# Designing a minibinder against a chorismate mutase domain

The target is a chorismate mutase domain-containing protein from Dactylosporangium.

Target sequence: MAAITMEQQPAADEHIAGLRNRIDEIDAALVALWKERAAISREVGATRVAAGGTRLVLSREREILERFSAELGADGTQLALLILRAGRGPL

The site is mostly helical, mixing the target's leucines (L56, L58, L65, L81, L82, L91) with polar and charged residues such as E61, R62, T77, Q78, R85 and R88. The binder has 67 residues and meets it with two helices.

Starting binder: SEEERRAEEADRRYVRDLNELVAAMLEKNKGSKVAVRMLKRYRRERLEEQDRLARERRERFARARAQ

Co-folded model of the target and the binder:
Amino acid sequence: MAAITMEQQPAADEHIAGLRNRIDEIDAALVALWKERAAISREVGATRVAAGGTRLVLSREREILERFSAELGADGTQLALLILRAGRGPL
Amino acid sequence: SEEERRAEEADRRYVRDLNELVAAMLEKNKGSKVAVRMLKRYRRERLEEQDRLARERRERFARARAQ
């Protein structure tokens, strides 16, 4: 019993470490994608303003809000609202 | 002017569409106080921005008429 428990405990610890490594990779990717998306969104807005249009298009924001809400529920709504704020350039 | 009329119609359409979007999202998220608060802030910020842009546009037209 004790020997089996000790061997199962090291294997569980090793498995947890592997999962945490994967989570760290995902977190780094999320941060990188957030920054990239925000930069692209600001460039799109600036391009539209330079072309005589408006910085933001409500139909696009609706799509994003609806998609994130459908996929992730209320957490998705919150995430989408933060993403949209990050992508907004200054007036 | 025709430009002014088009701009005013676009403003009214924007406000209507924004209120419709936020109302739909509020209904979908009514079980989350945080999401409701964030949606209300989102609506307020968009309306304030739209009001500022509309005022600036109207001032430009008024200056042009005074010339």

All structures and outcomes here are computer predictions, and none was measured. Each design makes mutations in the binder and is compared with the best design so far.

## 1. D17E

Q: Is the D17E variant predicted to bind more tightly than the starting design?

A: No, predicted binding is essentially unchanged. On the binder's first helix, both the aspartate and the longer glutamate only graze target L58 and R62. D17 stays.

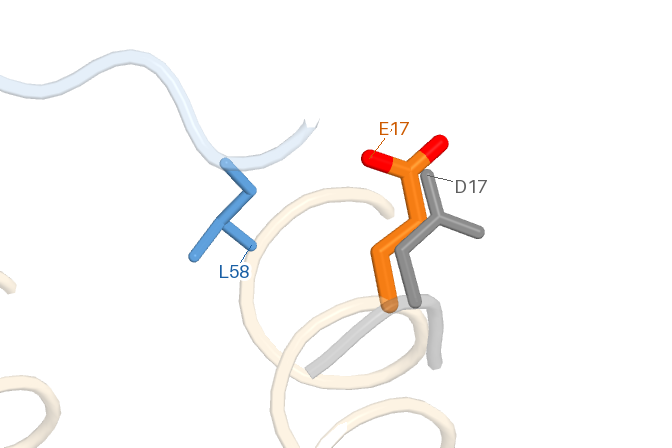
D17E beside target L58, with the old side chain gray, the new one orange and target residues blue. Only one of the repeated predictions is pictured each time, with dashes for its possible hydrogen bonds; the text counts only contacts that most of the models share.

## 2. V34Y/Y42L

Q: Would you expect V34Y/Y42L to give a stronger or weaker binder?

A: Much weaker, by prediction. On the second helix, V34 rests against target Q78, while Y42 hydrogen-bonds to target E61 and lies against L65 and L81. The variant cannot be placed reliably, so its contacts are unknown, and neither mutation can be singled out. Both are dropped.

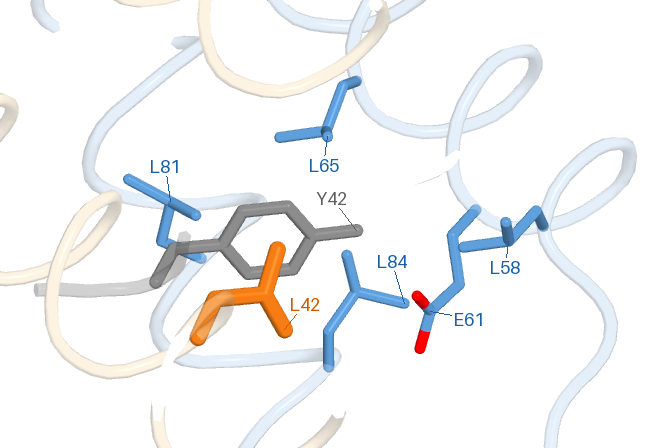
Y42L with target L58, E61, L65, L81 and L84.

## 3. E20R

Q: Is E20R bad news for predicted binding?

A: Neither good nor bad. Position 20 on the first helix makes no lasting target contact with either charge, and a new contact between binder R46 and target R88 brings no evident benefit. E20 stays.

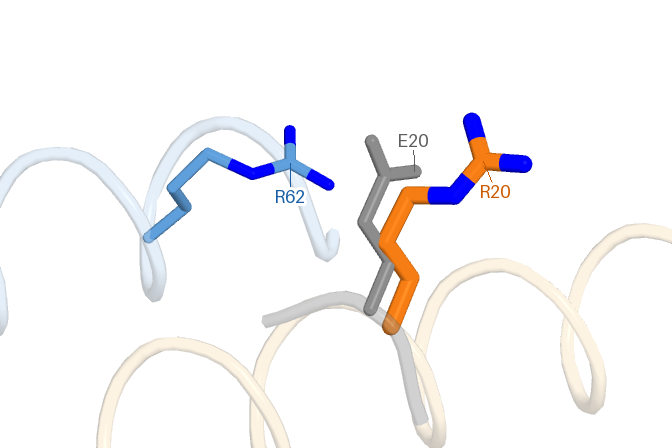
E20R with target R62.

## 4. D17Y

Q: Does D17Y bind more tightly in the model than the best design so far?

A: Yes, tighter binding is predicted. Where aspartate only brushed the surface, tyrosine settles against target L58, S59 and R62. A broad ring can cover both leucine and the hydrocarbon stem of arginine, which may explain why it helps where glutamate does not. D17Y is carried forward.

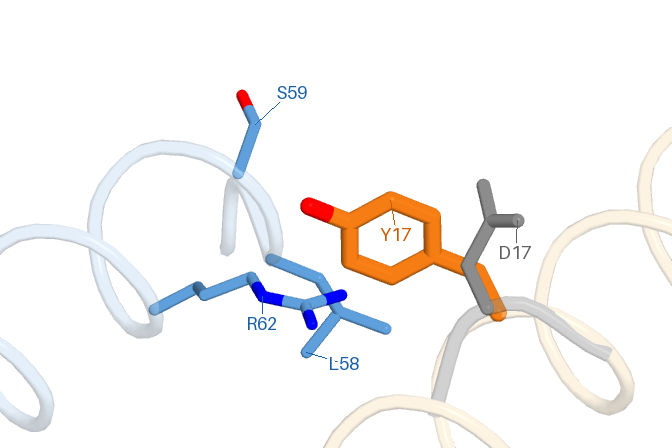
D17Y with target L58, S59 and R62.

## 5. E20D/Y42F

Q: With E20D/Y42F, is the modelled binder stronger or weaker?

A: Far weaker in the model. D20 just reaches target R62. F42 still lies against target L65 and L81 and touches E61, but has no hydroxyl to hydrogen-bond with it. That loss is a plausible cause, though this pair does not isolate it. Neither mutation is kept.

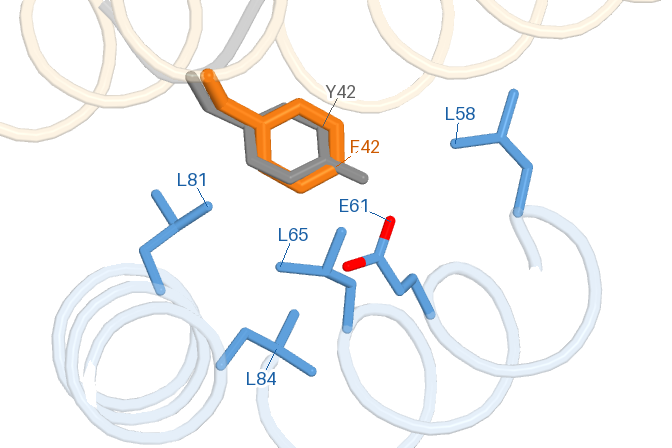
Y42F with target L58, E61, L65, L81 and L84.

## 6. A24V/Y42H

Q: Is A24V/Y42H bad news for computed binding?

A: Yes, very bad news. Position 24 on the first helix skims target R62 as either residue. H42 keeps the hydrogen bond to target E61 and the contact with L81, but loses L65. The hydrogen bond alone may be insufficient, although A24V could also contribute. Both are discarded.

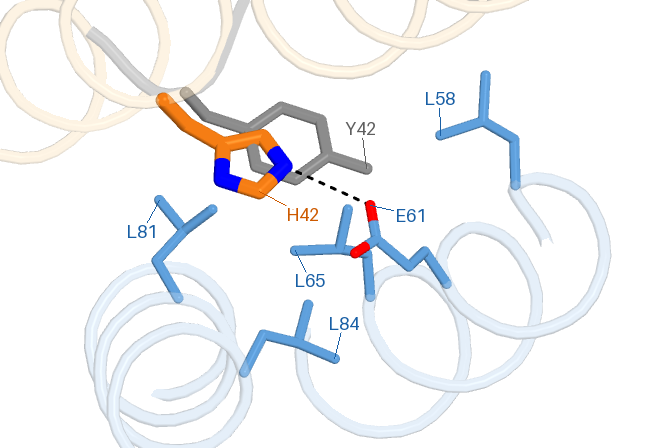
Y42H with target L58, E61, L65, L81 and L84.

## 7. E49W/Q50A

Q: Is E49W/Q50A expected to bind more tightly than the best design so far?

A: Yes, it is predicted to bind more tightly. On the second helix, E49 touches target L91, whereas W49 spans both L56 and L91, loop leucines that suit a large nonpolar ring. Position 50 has no stable contact either way. Binder E45 also gains a salt bridge to target R88, while binder R46 leaves L56. Tryptophan is the likelier contributor, but is not tested alone. Both mutations join D17Y.

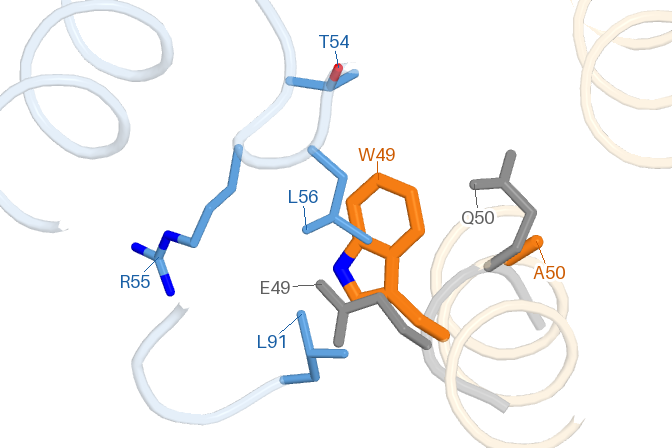
E49W/Q50A with target T54, R55, L56 and L91.

## 8. A35E/Y42L

Q: Would you call A35E/Y42L a stronger or weaker predicted binder?

A: Much weaker. A35, on the second helix, sits at the fringe of target A74 and Q78, but the variant has no dependable modelled position from which to read new contacts. Both designs containing Y42L behave this way, which casts suspicion on it without clearing A35E. Neither is retained.

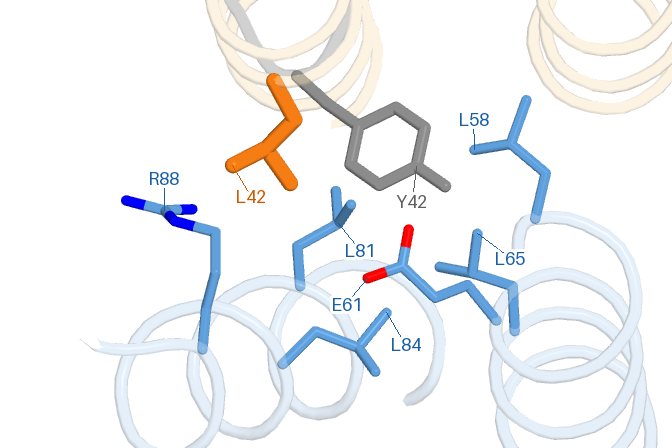
Y42L, with the variant laid onto the earlier design's pose, near target L58, E61, L65, L81, L84 and R88.

## 9. N29H

Q: Does N29H spell trouble for predicted binding?

A: Yes, serious trouble. N29 on the first helix touches and hydrogen-bonds to target T77. Histidine keeps both interactions, adds a hydrogen bond to target S69 and touches A74, while binder L39 loses T77. The ring may disturb the local fit, but the contacts do not explain so large a decline. N29 stays.

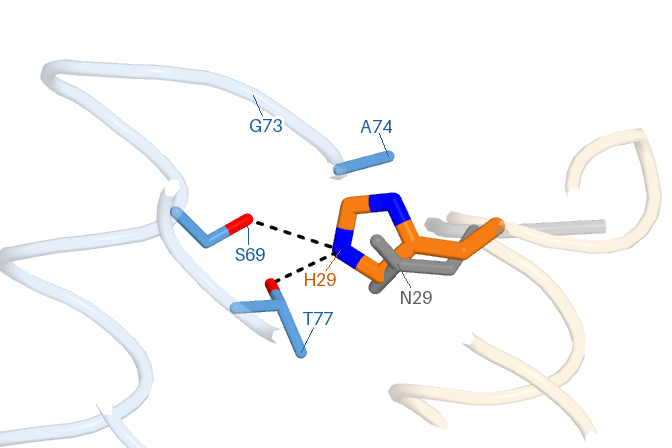
N29H with target S69, G73, A74 and T77.

## 10. R46H

Q: Does the model have R46H binding more tightly than the best design so far?

A: No, predicted binding is weaker. R46 on the second helix forms a salt bridge with target E61, despite lying near the positive R88. Histidine, usually uncharged, offers E61 a hydrogen bond and touches target L58. The charge pair seems worth more than relief from repulsion, so R46 remains.

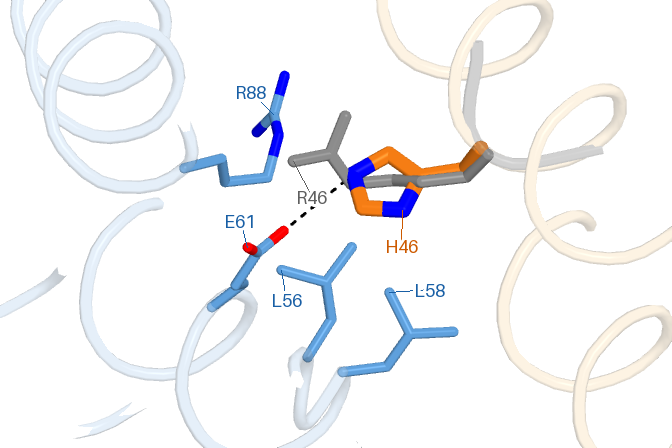
R46H with target L56, L58, E61 and R88.

## 11. L39I

Q: Should L39I give a stronger or weaker binder?

A: Weaker, according to the prediction. L39 on the second helix meets target T77 and L81. Isoleucine keeps only T77, and binder N29 loses its hydrogen bond to that residue. Branching nearer the backbone probably fits this spot less well. L39 is retained.

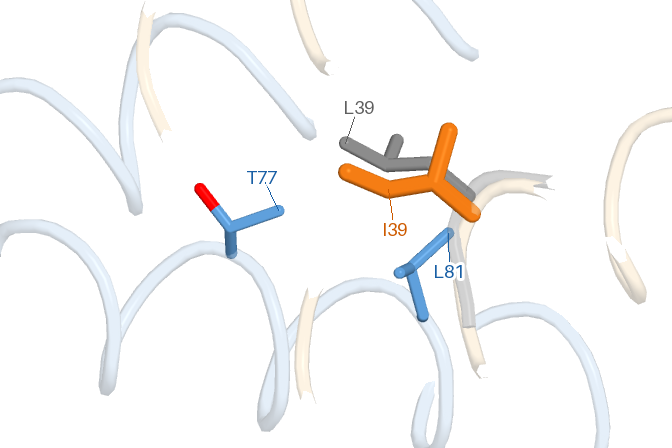
L39I with target T77 and L81.

## 12. M38F/R46Y

Q: Is M38F/R46Y bad news for modelled binding?

A: Yes, the predicted loss is large. Flexible M38 on the second helix fits against target Q78, L81 and L82, whereas the rigid phenylalanine misses L81. Y46 gives up the salt bridge to target E61 and only grazes R88. Either loss could matter, and both mutations are dropped.

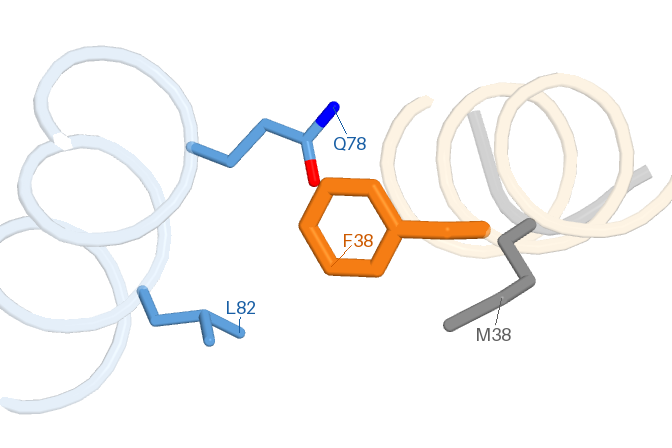
M38F, with the old binder laid onto the new pose, beside target Q78 and L82.

## 13. E45D

Q: Is binding predicted to tighten with E45D?

A: No, it is predicted to stay about the same. E45 on the second helix forms salt bridges with target R85 and R88, and the shorter aspartate keeps only R88. The bridge to R85 appears dispensable. E45 stays.

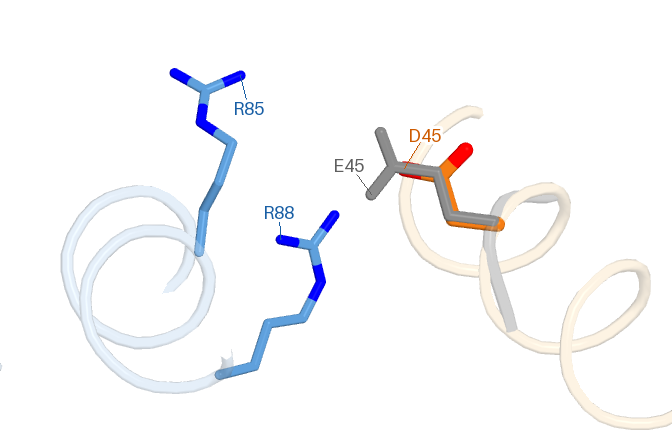
E45D with target R85 and R88.

## 14. Y42F

Q: Does Y42F alone make a stronger or weaker predicted binder?

A: Far weaker. Phenylalanine lies against target L58, E61, L65 and L81, so nonpolar contact survives, but the hydrogen bond to E61 is gone. This design isolates the tyrosine hydroxyl, and suggests that covering the target's carboxylate without giving it that partner is costly. Y42 stays.

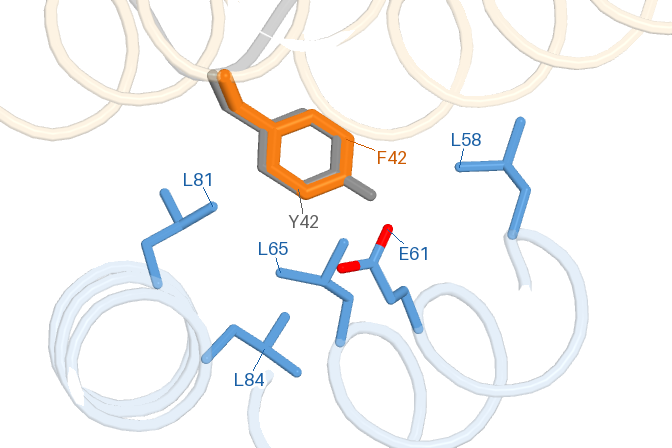
Y42F with target L58, E61, L65, L81 and L84.

## 15. L18Y

Q: Is L18Y unwelcome news for computed binding?

A: Yes, predicted binding falls sharply. On the first helix, tyrosine keeps leucine's contact with target L58 and adds a hydrogen bond to E61. Binder Y17 gains hydrogen bonds to the backbone of target L58 and S59 but leaves R62, and binder E45 loses its bridge to target R88. The larger ring may shift the fit at a cost the new bonds cannot repay. L18 remains.

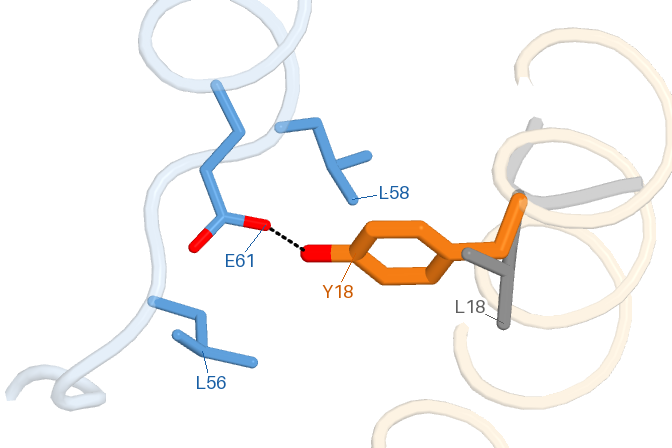
L18Y with target L56, L58 and E61.

## 16. Y14L

Q: Is Y14L predicted to bind more tightly than the best design so far?

A: Yes, the model favors it. Both residues touch target L58 from the first helix, and the gains appear elsewhere: binder Y42 now rests against target E61, and binder R46 against L56 and L58. The smaller side chain may let the second helix sit closer. Y14L is carried forward.

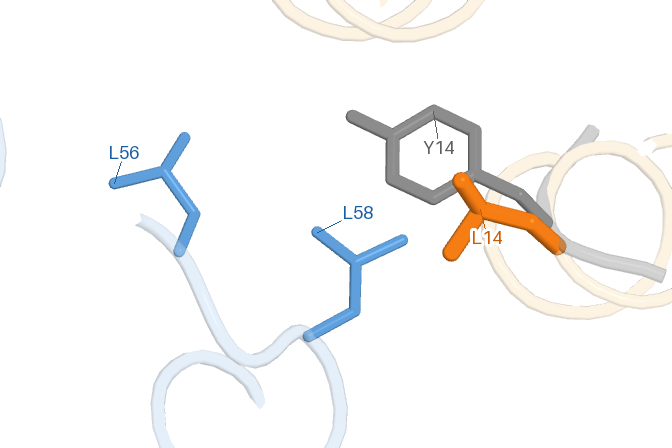
Y14L with target L56 and L58.

## What this target wants from a binder

The best design overall is Y14L/D17Y/E49W/Q50A. Its interface is modelled with confidence, and its predicted binding is far better than that of the start.

Final binder: SEEERRAEEADRRLVRYLNELVAAMLEKNKGSKVAVRMLKRYRRERLEWADRLARERRERFARARAQ

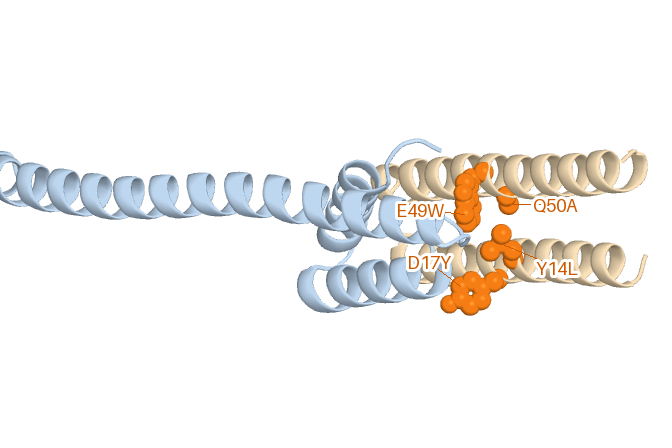
The final complex, with the target pale blue, the binder pale orange and side chains that differ from the start as orange spheres.

The predictions favor nonpolar cover around target L58: leucines at binder positions 14 and 18, and tyrosine at 17. They also favor the design with binder W49, which ends up against target T54, L56, L58 and L91. Target E61 is best served by binder Y42, with both ring and hydroxyl, and by the positive charge of binder R46. Near target T77 and L81, the predictions prefer binder N29 and L39, with M38 also reaching L81. Either acid serves at binder position 45, opposite target R88, and position 20 tolerates a charge reversal.

The changes to avoid are replacing binder Y42 or R46, putting tyrosine at 18 or histidine at 29, and swapping L39 for isoleucine. Extra hydrogen bonds do not by themselves improve predicted binding, particularly when neighboring contacts are lost.